Substitutions in a minibinder against a DUF3168 protein

The target is a DUF3168 domain-containing protein from Bacillaceae, and the sequence used here may be a single domain of it. The site combines one face of a helix near its N-terminus with a neighboring stretch of loops and strand, rich in aromatic residues and prolines.

Target sequence: MINLKDDILNALESNTDLTSNLDIYKGYPAIFPNKAPANQDFNTYIIYQLINNVDIDYADNEALREYIQFQVSVFTKQGSTTLLGDEINSSMKSLGFFRSYIGEMYESDTGYTHISSRWKTKVRKGEK

Starting binder, a helical minibinder of 64 residues: MEISDEQYEALFDMLMEAFKNGDDRKAEVIISILEKLAKEDPNAYLAEYIINRYRIAKARRAAQ

The two are predicted to dock like this:
Amino acid sequence: MINLKDDILNALESNTDLTSNLDIYKGYPAIFPNKAPANQDFNTYIIYQLINNVDIDYADNEALREYIQFQVSVFTKQGSTTLLGDEINSSMKSLGFFRSYIGEMYESDTGYTHISSRWKTKVRKGEK
Amino acid sequence: MEISDEQYEALFDMLMEAFKNGDDRKAEVIISILEKLAKEDPNAYLAEYIINRYRIAKARRAAQ
């Protein structure tokens, strides 16, 4: 199974227009796989999660590619939702992902505005 | 066996300090501990995060 989590983290945190709007965790932008560390009082942070990874494009009963889907979620109490969404789009497109969904929801229990976006790509097996 | 978030954060601090100081031997020891912990704890999201951070930092240094 091809693992793109390092690539996603690297692309997101290299985008200074994005990271200037994020909180800092141990000297790094608050961008985490799966979930954030407990007991943090972040104003704005990002989670990215693997949603789907399936073999596709078979030849001779061997898959030639993997179809990979990630969710990128922004949680913010005060940040610009349009700016955050645009910068995530720029970073994810640089990795060859295209956006299949974006939605925004206010979470009254936590006070966060939650911007969820889903990203899809096809990657050749043997490319890493 | 369970590792607290505080213990993971201490390992993170030690790892990145060793890396920044060029102490590759210490960094590799800490990484091997984190990799074992991630294997034994199915909910080791903080261990995964720290390993990812180290890999990125190492790749960036190699590209300079």

Every structure and binding effect described here is predicted from computer models, and none has been measured.

At the start, binder helix 1 meets target Y25, K26 and Y28. Binder helix 3 runs along the target helix, from K5 to E13, and also reaches target F32 to P37. Each mutant is made from the best design so far, called the reference, and is compared with it. Substitutions are always in the binder.

Would the binder bind better or worse after D5Q? Far better, the prediction says. In helix 1, the aspartate only grazes target A38. Glutamine lies against target P37 and A38 and hydrogen bonds to the A38 backbone, although binder L46 loses touch with P37 in this model. A longer, neutral amide seems well suited to reaching this loop. D5Q is carried forward in the new reference.

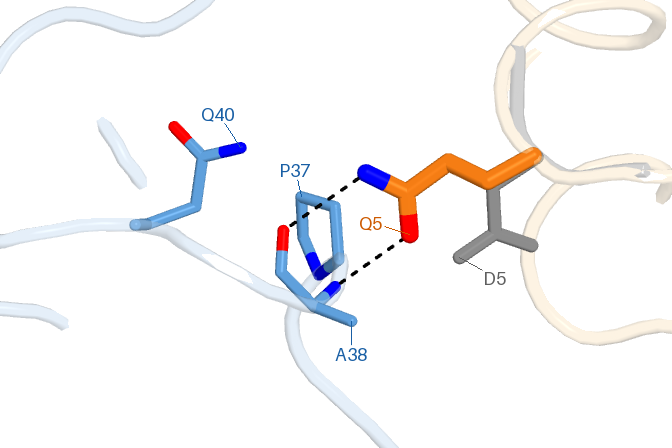
D5Q near target P37, A38 and Q40, with the old side chain in gray, the new one in orange and target residues in blue. In every panel, a dashed line is a polar contact in that particular model; the text goes by what most predictions agree on, which may be fewer bonds.

What is the predicted effect of Y49D with R53K? Negative, and strongly so. In helix 3, Y49 rests against target Y25, F32 and P33, whereas aspartate reaches only P33. R53 lies along target L9 and Y28, forms a salt bridge with E13 and hydrogen bonds to the P29 backbone; here lysine keeps only Y28. Trading an aromatic ring for a small charge in a hydrophobic patch is plausibly costly, but this mutant cannot separate the substitutions. The reference stays.

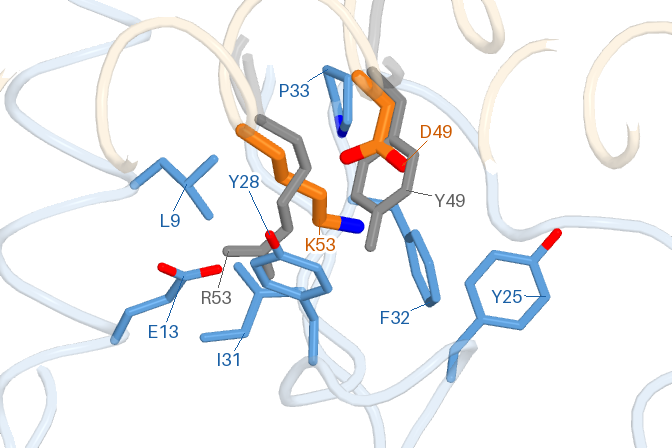
Y49D and R53K with target L9, E13, Y25, Y28, I31, F32 and P33.

Does F12Y with R53L damage binding? It does; predicted binding suffers badly. Tyrosine keeps the contacts of binder F12 with target K26 and Y28 and adds a hydrogen bond to the K26 backbone. Leucine at 53 still touches target L9 and Y28 but cannot make the polar bonds to E13 and P29. The extra hydrogen bond does not save the pair, and neither substitution is kept.

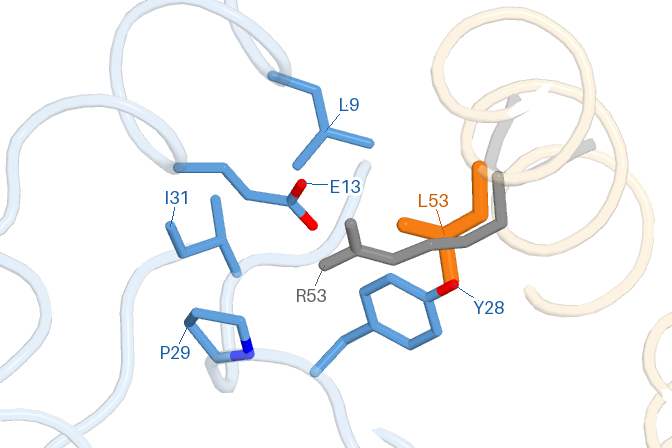
R53L with target L9, E13, Y28, P29 and I31.

Would binding be better or worse after Q5S? Worse, according to the model. Serine hardly reaches target A38, losing both the contact with P37 and the backbone hydrogen bond. Like the original aspartate, it is probably too short to span the gap, so glutamine stays.

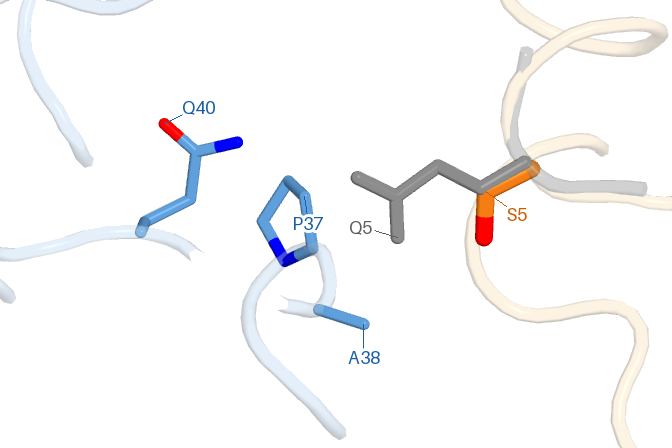
Q5S beside target P37, A38 and Q40.

What does Q5M do to predicted binding? The effect is negative. Methionine is long enough to lie against target P37 and A38, but it makes no hydrogen bond to the backbone, and binder Y45 also loses a contact with target N34. Taken with the serine result, this suggests that position 5 needs both reach and a hydrogen-bonding tip. The reference is unchanged.

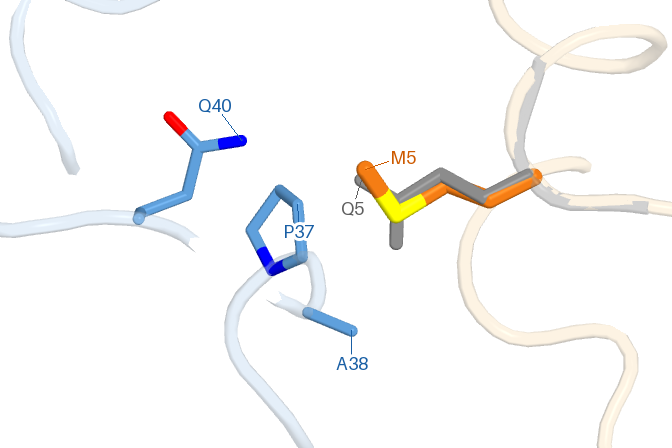
Q5M beside target P37, A38 and Q40.

Is binding harmed by R53Q? It is not; the prediction is stable. Glutamine still rests on target L9 and Y28 and replaces the salt bridge to E13 with a hydrogen bond, while the bond to the P29 backbone goes. A positive charge therefore appears dispensable here. With no gain, R53 is retained.

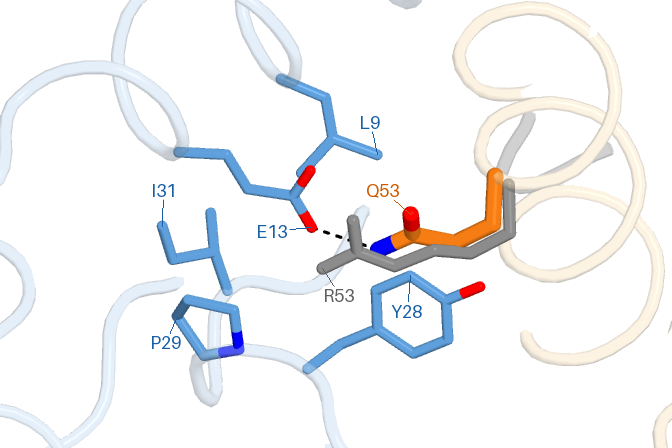
R53Q with target L9, E13, Y28, P29 and I31.

Would the binder do better or worse with N52I and A59R? Better, by the model's estimate. Both sit in helix 3. N52 hydrogen bonds to target Y48, and isoleucine gives this up to nestle against target D6, L9 and P33. A59 has no steady contact, whereas arginine reaches target D7 and forms a salt bridge. Binder E48 loses some packing against target K5 and P33. Added hydrophobic contact and a new charge pair could each help, and their shares are unknown. Both enter the reference.

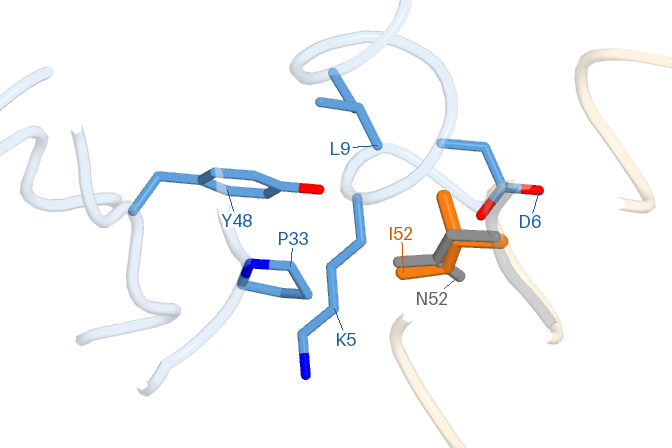
N52I with target K5, D6, L9, P33 and Y48.

What is the expected effect of M16A with R53K? Neutral. Binder M16, in helix 1, only brushes target Y28, so alanine has little to lose. This time lysine keeps the contacts with target L9 and Y28 and the salt bridge to E13, while binder E48 gains contact with target P33 and binder Y49 with target L9. Since lysine is tolerated here, Y49D becomes the likelier cause of the earlier loss, though the background differs. Neither substitution is adopted.

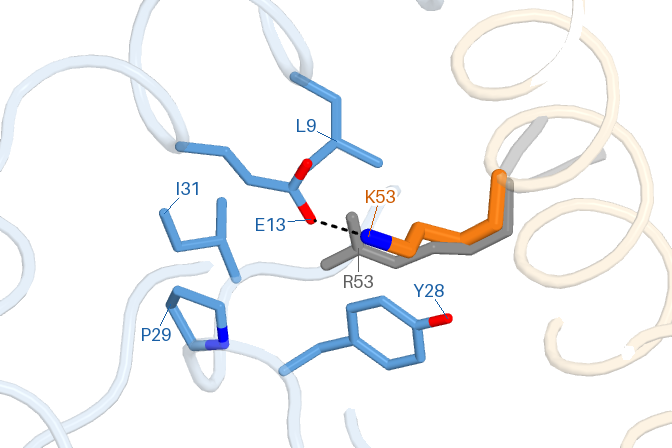
R53K with target L9, E13, Y28, P29 and I31.

Does R53L on its own damage binding? It does not; computed binding holds steady. Leucine keeps the nonpolar contacts with target L9 and Y28 and drops the bonds to E13 and P29, while binder E48 again picks up target P33. This casts suspicion on F12Y, or on the combination, in the earlier pair, although the reference has changed since. The contacts do not explain why tyrosine would hurt. The reference keeps R53.

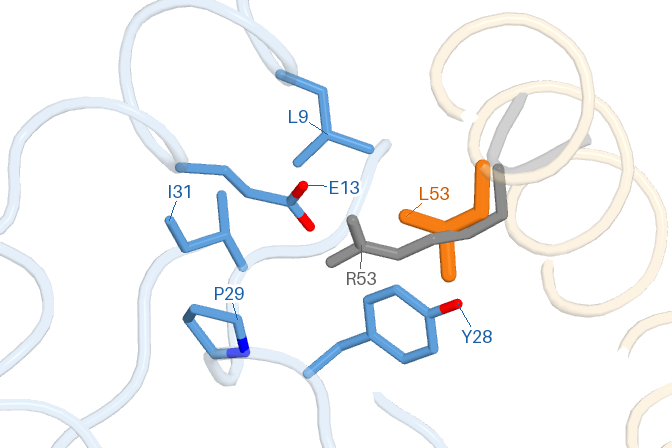
R53L, as a single substitution, with target L9, E13, Y28, P29 and I31.

Is binding better or worse after L37I with A38F? Better, in the prediction. These binder positions lie in helix 2, and neither makes steady contact with the target before or after. Elsewhere, binder E48 regains its packing against target K5. The contacts offer little explanation; a change in how the binder's own helices fit together is one possibility. The pair is carried forward together.

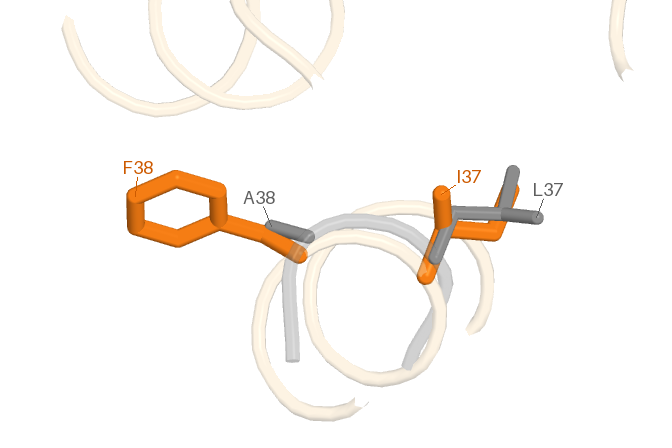
L37I and A38F, with no target residue close enough to be drawn.

What effect is R60H predicted to have? A neutral one. Near the end of helix 3, R60 hydrogen bonds to target N10 and S14 and lies against E13 in a salt bridge. The shorter histidine keeps only the bond to N10. The other interactions apparently add little, perhaps because they are exposed to water at the rim of the site. The reference stands.

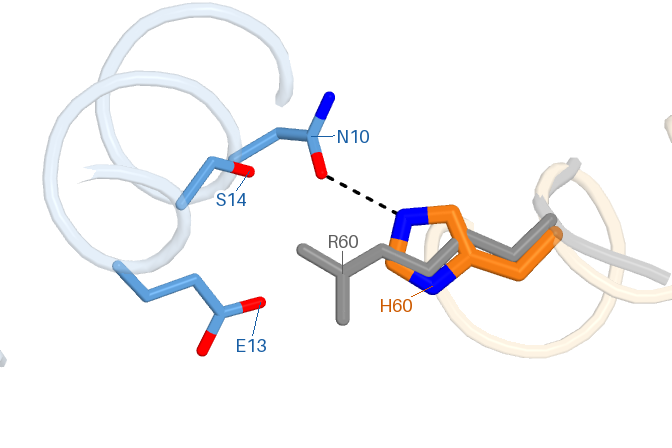
R60H with target N10, E13 and S14.

Does R53P with R60H impair binding? It does, and the predicted loss is large. Proline touches target L9 but loses Y28 and E13, and histidine again holds only target N10. New contacts from binder E48 to target P33 and binder I52 to target K5 do not compensate. Because R60H alone is tolerated, proline is the likely culprit: it lacks the backbone NH that a helix needs and may distort helix 3. The mutant is set aside.

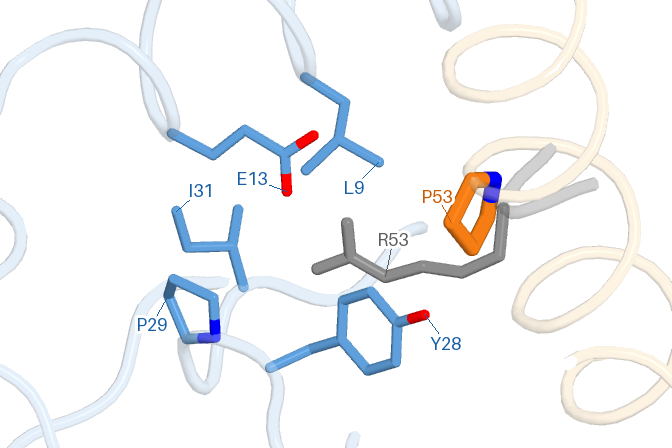
R53P with target L9, E13, Y28, P29 and I31.

Would the binder bind better or worse after L46K and R55L? Much worse, the model suggests. In helix 3, L46 leans on target P37, while lysine finds no steady partner. Leucine at 55 gives up the salt bridge to target D6 and only skims I2 and D6. Binder R59 picks up a bridge to D6, but binder Q5 loses its contact with target P37 and binder E9 its packing against target Y25. Either substitution could be responsible, and neither is kept.

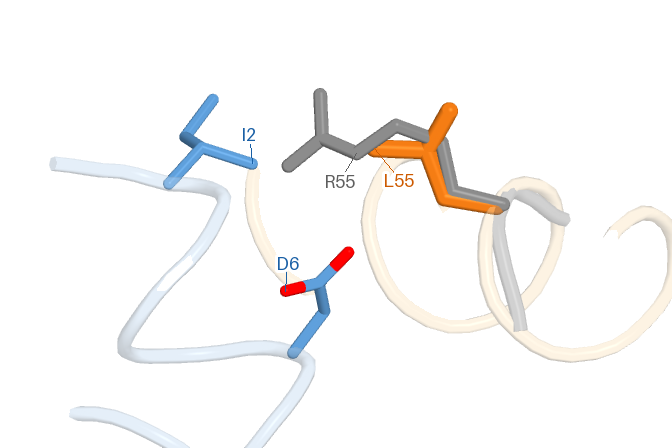
R55L near target I2 and D6.

What, do R53V and R60Q do to modeled binding? Their effect is neutral. Valine touches only target Y28, and glutamine keeps only the hydrogen bond to target N10. Binder E48 gains target P33, and binder I52 gains target K5. Neither position 53 nor 60 now pairs with target E13, which suggests that this charge is optional and strengthens the case against proline itself. The reference does not change.

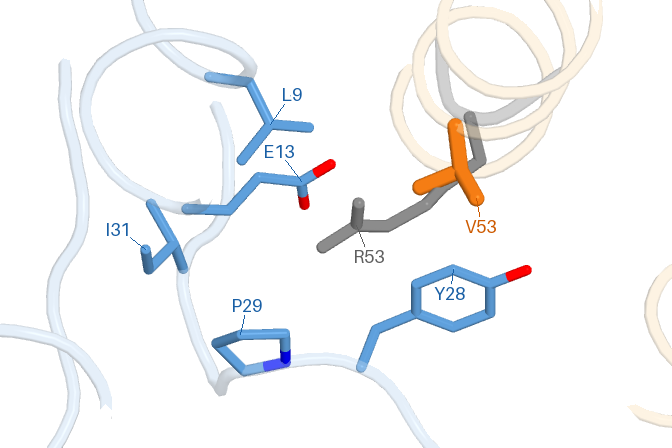
R53V with target L9, E13, Y28, P29 and I31.

Is binding damaged by E48Y with R53F? It is; the prediction falls steeply. Binder E48 forms a salt bridge with target K5 and a hydrogen bond with N34. Tyrosine hydrogen bonds to K5 and touches K5 and P33, but loses the charge pairing and N34. Phenylalanine at 53 contacts only target Y28. Binder M16 gains target K26, while binder F12 loses target Y28 and binder R60 its bond to target S14. The lost charge or crowding by the rings could be to blame, and the reference stays.

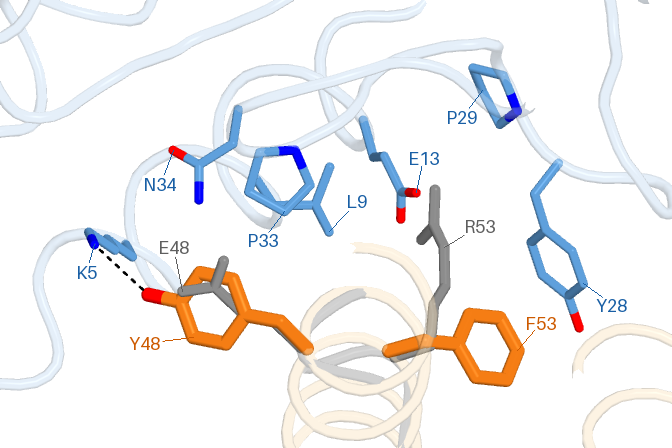
E48Y and R53F with target K5, L9, E13, Y28, P29, P33 and N34.

Would the binder bind better or worse after D13N? Neither; it is expected to be similar. In helix 1, D13 forms a salt bridge with target K26, which the neutral asparagine scarcely contacts. This charge pair seems to contribute little. D13 is retained.

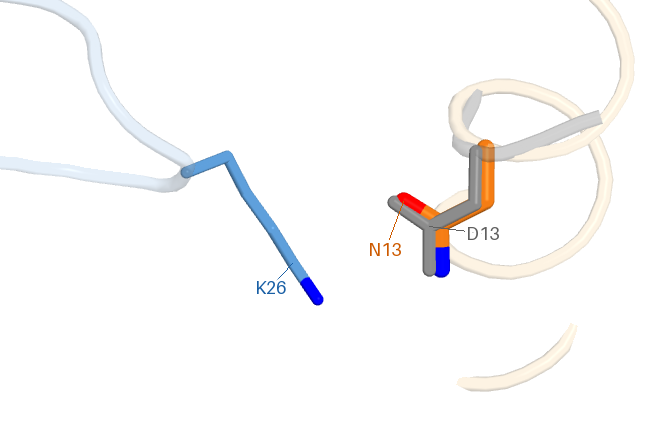
D13N beside target K26.

The best design overall carries D5Q, L37I, A38F, N52I and A59R. It is predicted to bind far better than the starting binder, and its interface is modeled with confidence.

Final sequence: MEISQEQYEALFDMLMEAFKNGDDRKAEVIISILEKIFKEDPNAYLAEYIIIRYRIAKRRRAAQ

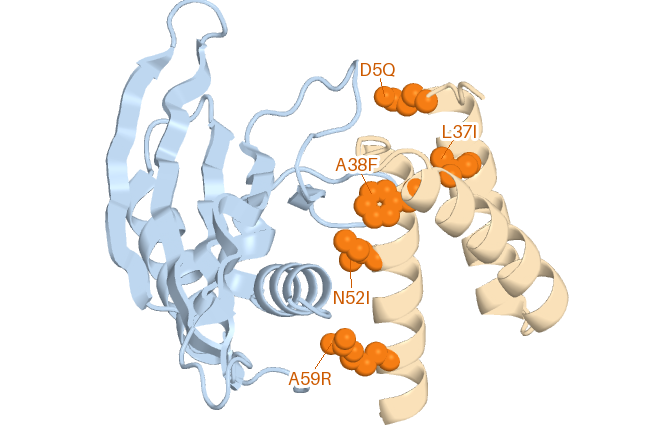
The final complex, with the target in pale blue, the binder in pale orange and side chains that differ from the start as orange spheres.

For this target, the predictions favor glutamine at binder position 5, long enough to reach target P37 and able to hydrogen bond to the A38 backbone; aspartate, serine and methionine all fare worse. They favor a hydrophobic center, with binder F12 against target K26 and Y28, binder Y49 against target Y25, F32 and P33, and binder I52 against target L9 and P33, with binder L46 on target P37 alongside. Around this, binder E48, R55 and R59 complement the charges of target K5, D6 and D7. Apart from position 5, the support comes from paired substitutions, as it does for I37 and F38 away from the interface.

Binder positions 13, 53 and 60 look forgiving, and their salt bridges to target K26 and E13 appear optional. The predictions argue against proline at 53 and, less directly, against aspartate at 49 and tyrosine at 12. They also disfavor L46K with R55L and E48Y with R53F, without showing which member of each pair does the harm.